# Fitting a nanobody to a Lactobacillus LytTR protein

An aspartate sits on a strand of our target, a LytTR family DNA-binding domain-containing protein from Lactobacillus, where it meets both a lysine and an arginine of the starting nanobody. The rest of the site runs along that strand and across neighbouring loops to the end of a helix.

Target sequence: MIPVKYQDIYSLEVASRETNIYTENQQFSYHDRLSNMKANLPNYFIEASRSAIFNFNYIDHLELLDNWLIDVVLTNNYRIQISRRNIRNLKERLGI

Starting nanobody (VHH): EVQLVESGGGLVQAGGSLRLSCVASGITLGNYPMAWYRQPPGNERDWVATIIKRGTFYADSVKGRFTVSRDNAKNTLYLQMNSLEPEDTATYYCWDFGNSIWGQGTLVTVSS

Here is the predicted structure of the unmutated complex.
């Protein structure tokens, strides 16, 4: 059982055999793999890479990098690097 | 229940301006990503503009002419449309990414 509401989750990241769950002010380690959790996440979560998923409702801004790369900065100031294979999906989800 | 209601459309001469509004109820818009789309008669919906907390993005066809903004006190998303062209004729919709919902649309007709 995840200890927080999905809507309060800002991002999820792989941490060894667990998943780190980040909210506005807190971090939790949850004993499950991110890959297992993905199927149950609401549709407002966007895969950033194999190791990270974020809640696009909390996007603060995008930082455009060289070679068409994009970082997403969330409203809790976390920076999430978007892997090359996920850039198109990010753009499509945001309508850009 | 979450609802988006667009207004402000109408008939305007080419070169004119309109400001569209999208009032949200059942949710607080806050800084959540929102977008405007439009559907020209007989065509599919096209993306127009997106707003996030610190950023706006525009389709090439409207850059420099349209401005998306919001007023959190009124829970309202805006689209200021200047230098309107007949090709801007469409039903305009606001879109809430988080809830995947559309408004009912507001018709903009630009006459030459």
């Amino acid at each position: 059982m995840i200890p927080v509401k999905y809507q309060d989750i800002y991002s999820l990241e792989v941490a060894s055999r667990e998943t780190n769950i980040y909210t506005e002010n807190q971090q939790f380690s949850y004993h499950d793999r991110l890959s297992n959790m993905k199927a149950n996440l609401p549709n407002y979560f966007i895969e950033a890479s194999r190791s990270a998923i974020f809640n696009f409702n909390y996007i603060d801004h995008l930082e455009l990098l060289d070679n068409w790369l994009i970082d997403v900065v969330l409203t809790n100031n976390y920076r999430i690097q978007i892997s090359r294979r996920n850039i198109r999906n990010l753009k499509e989800r945001l309508g850009i | 229940e979450v609802q988006l209601v667009e207004s402000g459309g109408g008939l305007v001469q080419a070169g004119g301006s309109l400001r569209l509004s999208c009032v949200a109820s059942g949710i607080t818009l806050g800084n959540y990503p929102m977008a405007w789309y439009r559907q020209p008669p007989g065509n599919e919906r096209d993306w127009v503009a997106t707003i996030i907390k610190r950023g706006t993005f525009y389709a090439d066809s409207v850059k420099g002419r349209f401005t998306v903004s919001r007023d959190n006190a009124k829970n309202t998303l805006y689209l200021q449309m200047n230098s309107l062209e007949p090709e801007d004729t469409a039903t305009y919709y606001c879109w809430d990414f988080g809830n995947s919902i559309w408004g009912q649309g507001t018709l903009v007709t630009v006459s030459s």

Numbering is sequential along each chain and follows no antibody scheme, and the aspartate is target Asp60. The structures and binding effects described here may be plausible, but all are computed and none is measured. Each mutant edits the binder, building on the best design so far.

Mutant 1. Our calculations indicate that glycine in place of Pro33 strongly disfavors complex formation. In the starting design, this CDR1 proline rests against target Phe56 and Asn57, whereas the glycine mutant has no reliable bound position. The edit removes both a nonpolar ring and a restraint on the loop's backbone, and either loss could be responsible. Proline stays.

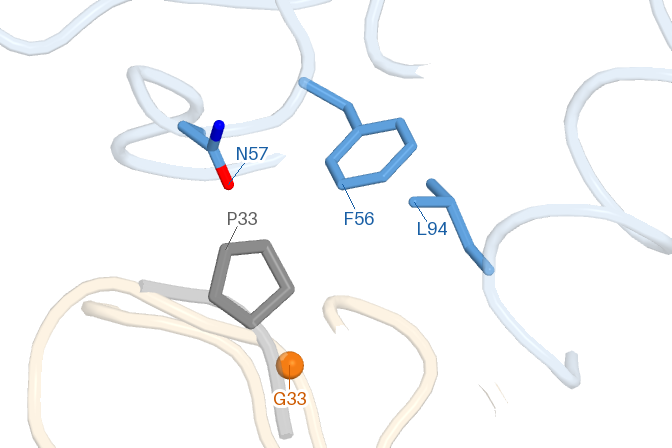
Glycine in place of binder Pro33, with the old side chain gray, the new residue orange and target Phe56, Asn57 and Leu94 blue. Throughout, dashed lines are the polar contacts of just the one model drawn; the text goes by what most predictions agree on, which may be fewer bonds.

Mutant 2. The mutant with asparagine in place of Ile52 is compared with the best design so far, and its predicted binding is far worse. This CDR2 isoleucine lies against target Ile59 and His61. Asparagine is similar in size but polar, and its amide may give up water here without finding good hydrogen-bond partners. The modelled complex is too uncertain to check that, and the edit is dropped.

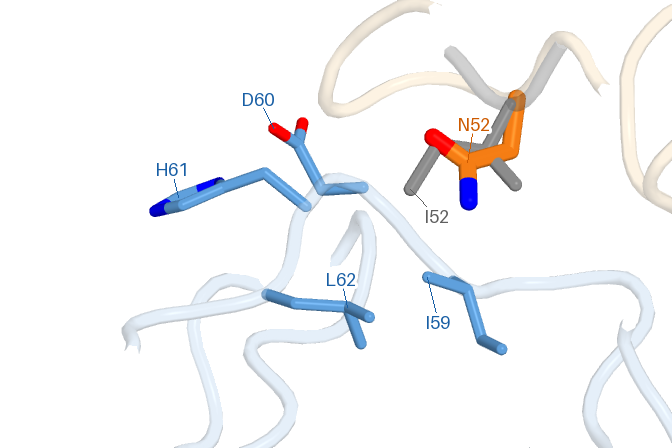
Asparagine in place of binder Ile52, overlaid on the earlier pose beside target Ile59, Asp60, His61 and Leu62.

Mutant 3. Glycine in place of Ile52: a large predicted regression from the best design so far. Again, no dependable arrangement of the two proteins emerges. Glycine brings no polar side chain to target Ile59 and His61, so simply losing the isoleucine's hydrophobic bulk may be enough to do harm, perhaps along with a looser backbone. Isoleucine is retained.

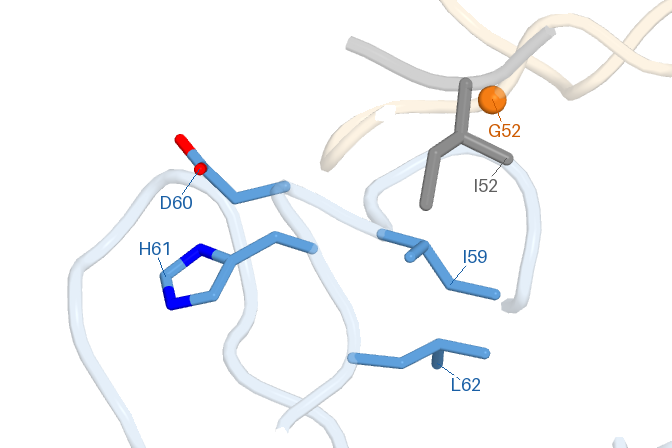
Glycine in place of binder Ile52, overlaid on the earlier pose with target Ile59 through Leu62.

Mutant 4. With lysine in place of Ile52, the calculations indicate that complex formation is much less favorable. Lysine has a long hydrocarbon stem, but it brings a charged tip to where isoleucine touches target Ile59 and His61. Its own contacts cannot be assigned with confidence, and it is discarded. Together, these three replacements suggest that the position needs a side chain that is both substantial and nonpolar.

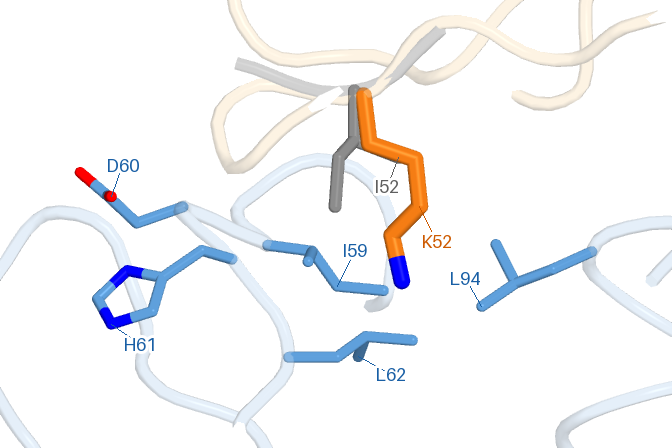
Lysine in place of binder Ile52, overlaid on the earlier pose near target Ile59, His61, Leu62 and Leu94.

Mutant 5. This mutant combines asparagine in place of Arg54 with tryptophan in place of Phe97, and its predicted binding is about equivalent to that of the best design so far. In CDR2, Arg54 forms a salt bridge with target Asp60 and both touches and hydrogen-bonds to target His61. Asparagine gives those up, but keeps the backbone-to-backbone hydrogen bond with Asp60 and adds another hydrogen bond to that residue. In CDR3, tryptophan covers target Phe56, Arg93 and Leu94 as phenylalanine does, and gains a hydrogen bond to the Arg93 backbone. The edits could each be neutral or could offset one another. Neither is kept.

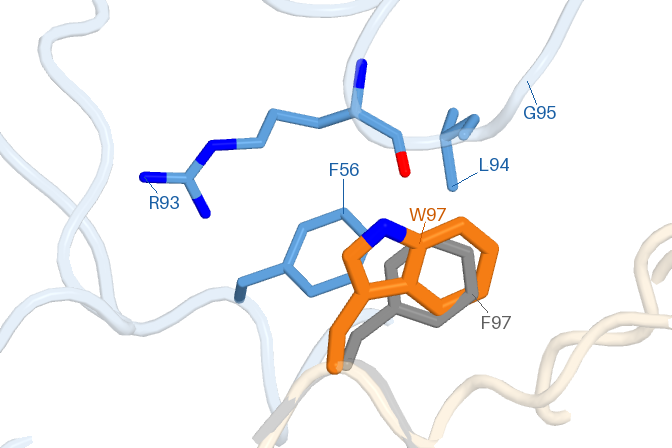
Tryptophan in place of binder Phe97, with target Phe56, Arg93, Leu94 and Gly95.

Mutant 6. Serine in place of Arg54: essentially no predicted change from the best design so far. Like asparagine, serine loses the salt bridge and the contacts with target His61, while hydrogen-bonding to target Asp60 and preserving the backbone pairing with it. The arginine's charge therefore looks dispensable when a small polar residue can stand in. With nothing gained, Arg54 stays.

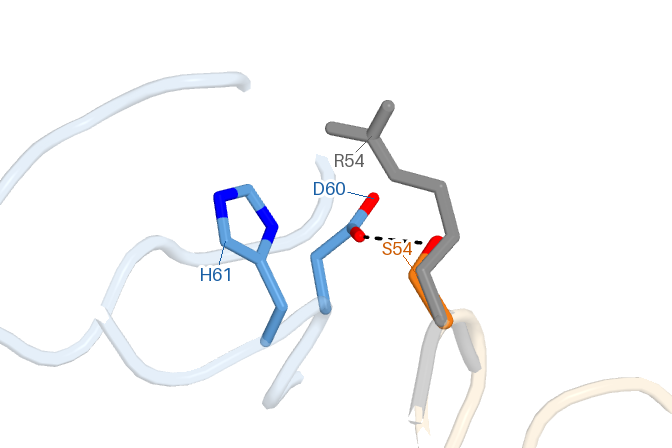
Serine in place of binder Arg54, with target Asp60 and His61.

Mutant 7. Our calculations indicate that leucine in place of Phe57, together with tryptophan in place of Phe97, strongly disfavors the complex. Binder Phe57, in CDR2, normally lies on target Leu62 and Ile96, and binder Phe97 on target Phe56, Arg93 and Leu94. The mutant cannot be placed convincingly. Because the tryptophan is tolerated in mutant 5, suspicion falls on the leucine, which may cover less of the hydrophobic patch than a ring does. It is not tested alone, however, and both edits are set aside.

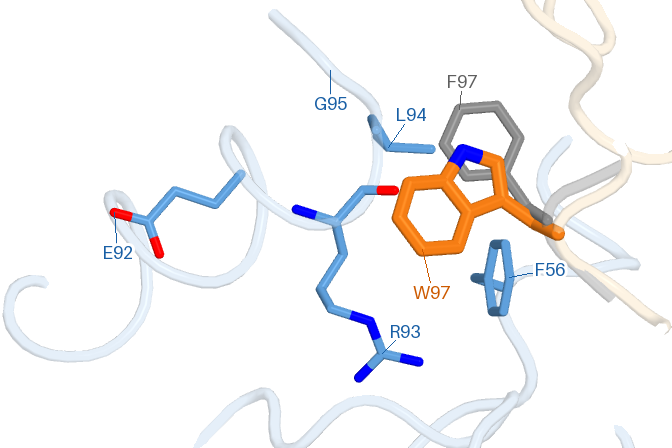
Tryptophan in place of binder Phe97, overlaid on the earlier pose near target Phe56, Glu92, Arg93 and Leu94.

Mutant 8. Set against the best design so far, the mutant with glutamate in place of Lys53 is predicted to bind far worse. This CDR2 lysine leans on target Asp60 and forms a salt bridge with it. Glutamate would put two negative charges side by side, so repulsion is a likely explanation, though there is no trustworthy model of the new contacts. The edit is rejected.

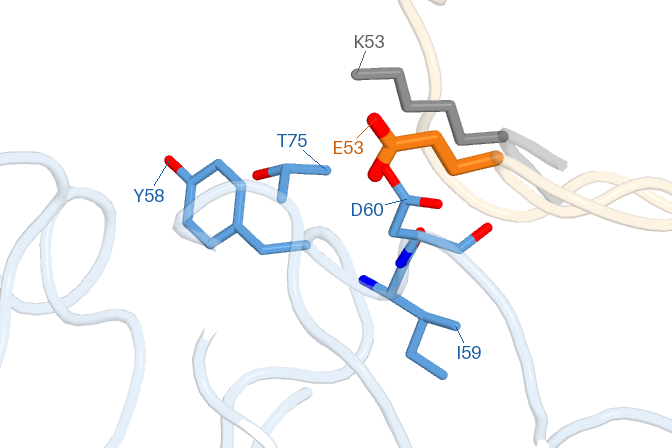
Glutamate in place of binder Lys53, overlaid on the earlier pose with target Tyr58, Ile59, Asp60 and Thr75.

Mutant 9. Serine in place of Lys53: no appreciable change in computed binding. Serine still touches target Asp60 and trades the salt bridge for a hydrogen bond, while binder Arg54 loses its contacts with target His61. This suggests that glutamate's problem is the negative charge it adds, more than the positive charge it removes. The starting design remains the best design so far.

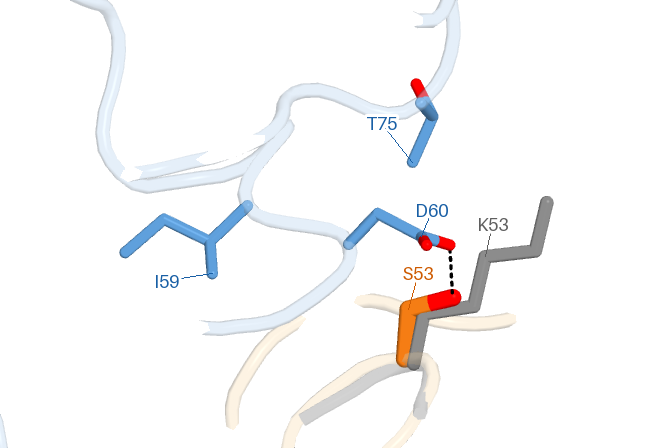
Serine in place of binder Lys53, with target Ile59, Asp60 and Thr75.

Mutant 10. The calculations indicate that leucine in place of Ile52 favors complex formation. Leucine keeps the contacts with target Ile59 and His61 and also reaches target Leu62. It has the same atoms as isoleucine but branches one carbon farther from the backbone, so it plausibly fits this surface better while supplying the nonpolar bulk the position seems to need. Leu52 is carried forward.

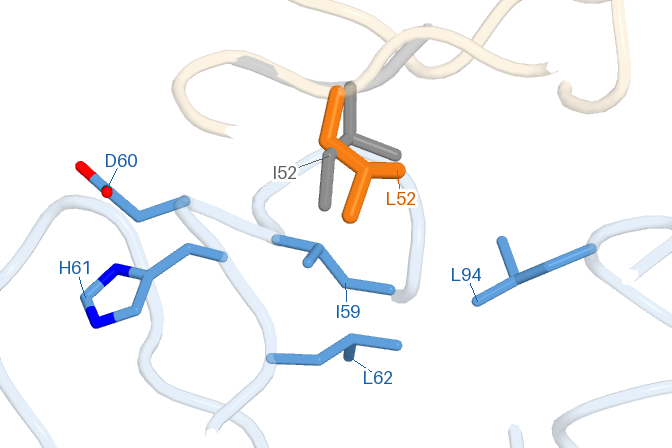
Leucine in place of binder Ile52, with target Ile59, Asp60, His61, Leu62 and Leu94.

Mutant 11. A mutant with glycine in place of Asn31 and isoleucine in place of Thr50 is compared with the best design so far, and its predicted binding is much worse. Asn31, in CDR1, only grazes target Asn57 and Ile59, while Thr50, in CDR2, hydrogen-bonds to the backbone of target Leu94. Isoleucine is larger than threonine and lacks its hydroxyl, and glycine may loosen CDR1. With two edits and no credible bound structure, the cause stays open. Both are dropped.

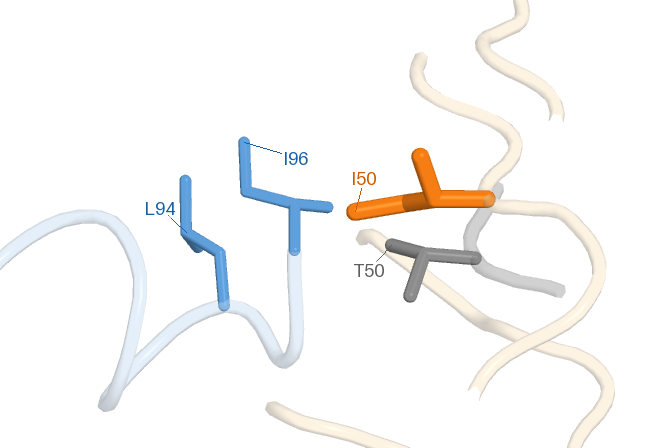
Isoleucine in place of binder Thr50, with target Leu94 and Ile96.

Mutant 12. Methionine in place of Gly55: predicted to be about level with the best design so far. This CDR2 glycine has no consistent contact with the target, whereas methionine settles against target His61 and Leu62. The added contacts alone do not explain the flat result, although ordering a long, flexible side chain may cost as much as it earns. The edit is not adopted.

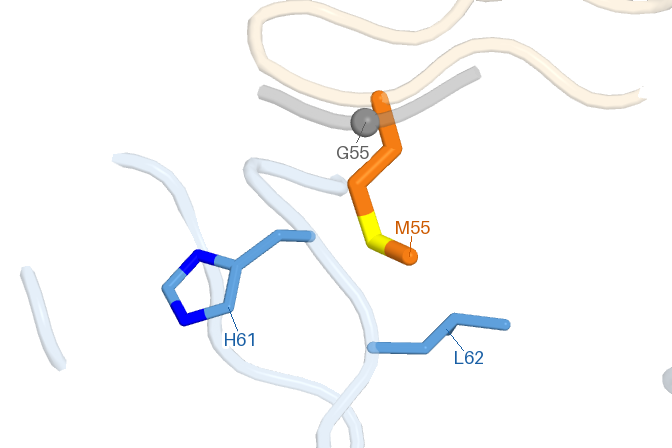
Methionine in place of binder Gly55, with target His61 and Leu62.

Mutant 13. Our calculations indicate that serine in place of Gly98 is roughly neutral toward complex formation. The CDR3 glycine brushes target Asn43, Tyr44, Phe56 and Asn57, and serine makes a definite hydrogen bond to Asn57. Such a bond generally replaces bonds to water, which may be why it brings no clear benefit here. The best design so far is unchanged.

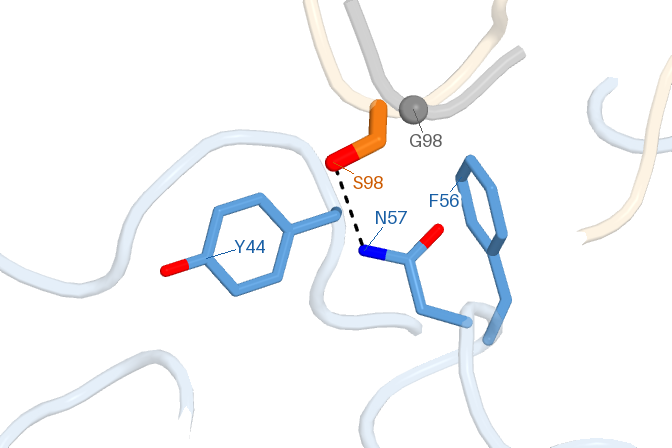
Serine in place of binder Gly98, with target Tyr44, Phe56 and Asn57.

Mutant 14. The mutant with phenylalanine in place of Tyr32 and glycine in place of Lys53 is predicted to bind better than the best design so far. In CDR1, the ring loses its hydroxyl and still rests on target Asn57. In CDR2, the salt bridge disappears, but Gly53 forms backbone-to-backbone hydrogen bonds with target Ile59 and Asp60, and binder Gly55 gains one with Asp60. Glycine's flexibility may let the loop pair more closely with the target's backbone, though neither edit is tested separately. Both are carried forward.

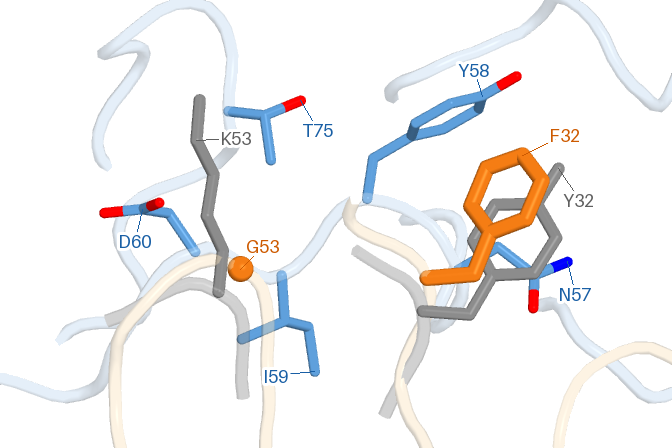
Glycine in place of binder Lys53 and phenylalanine in place of binder Tyr32, with target Asn57, Tyr58, Ile59, Asp60 and Thr75.

Mutant 15. Serine in place of Gly98, on the updated design: a predicted improvement on the best design so far. Glycine here only skims target Tyr44 and Asn57, and serine again hydrogen-bonds to Asn57. This is the same bond as in mutant 13, so the contacts do not explain the different outcome. The intervening edits may have subtly changed how the binder sits. Ser98 is kept.

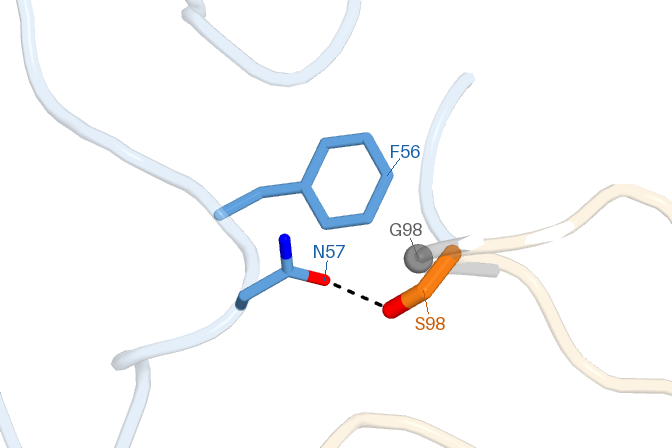
Serine in place of binder Gly98, with target Phe56 and Asn57.

Mutant 16. The calculations indicate that serine in place of Gly55 favors complex formation. Glycine's backbone bond with target Asp60 gives way to contact with target His61 and a hydrogen bond to the backbone of target Leu62. That bond may be what methionine lacks, although methionine is tested on an earlier design. Elsewhere, binder Asn31 and Trp47 gain hydrogen bonds to the backbones of target Ile59 and Gly95, respectively, and binder Pro33 reaches target Leu94. In exchange, binder Phe32 leaves target Tyr58, and binder Leu52 and Gly53 lose their contacts with target Ile59. The benefit may thus reflect a wider resettling of the interface. Ser55 is kept.

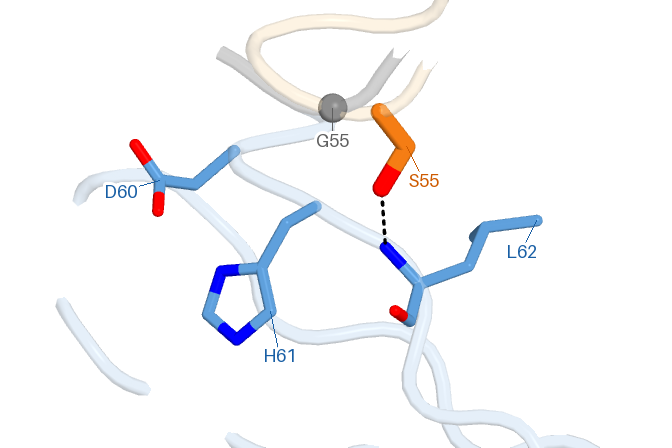
Serine in place of binder Gly55, with target Asp60, His61 and Leu62.

Mutant 16 is the best design overall, carrying Phe32, Leu52, Gly53, Ser55 and Ser98. Its interface is modelled with confidence, and its predicted binding is far better than the starting design's.

Final nanobody: EVQLVESGGGLVQAGGSLRLSCVASGITLGNFPMAWYRQPPGNERDWVATILGRSTFYADSVKGRFTVSRDNAKNTLYLQMNSLEPEDTATYYCWDFSNSIWGQGTLVTVSS

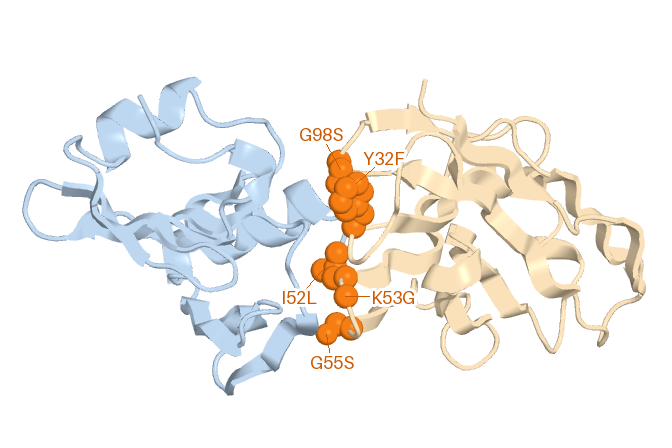
The whole final complex, with the target pale blue, the binder pale orange and the side chains that differ from the start as orange spheres.

What does this target want from a binder? The predictions favor nonpolar cover for target Phe56, Leu62, Leu94 and Ile96. On the binder, that means proline at 33, leucine at 52 and aromatic rings at 57 and 97, supported by framework Trp47 and by Thr50, which in the final model both touch target Ile96.

Along the target strand from Asp60 to Leu62, the predictions favor small residues and hydrogen bonds to the backbone, and either starting salt bridge can be spared. The preferred binder has glycine at 53, introduced together with phenylalanine at 32, and serine at 55. Arginine or a small polar residue serves at 54, at least in the starting design. Serine at 98 offers a hydrogen bond to target Asn57, with a predicted benefit seen only once Phe32 and Gly53 are present.

The predictions argue against glycine at binder position 33, a polar, charged or absent side chain at 52, and a negative charge at 53 facing target Asp60. Leucine at 57, isoleucine at 50 and glycine at 31 also call for caution, though each appears only alongside another edit.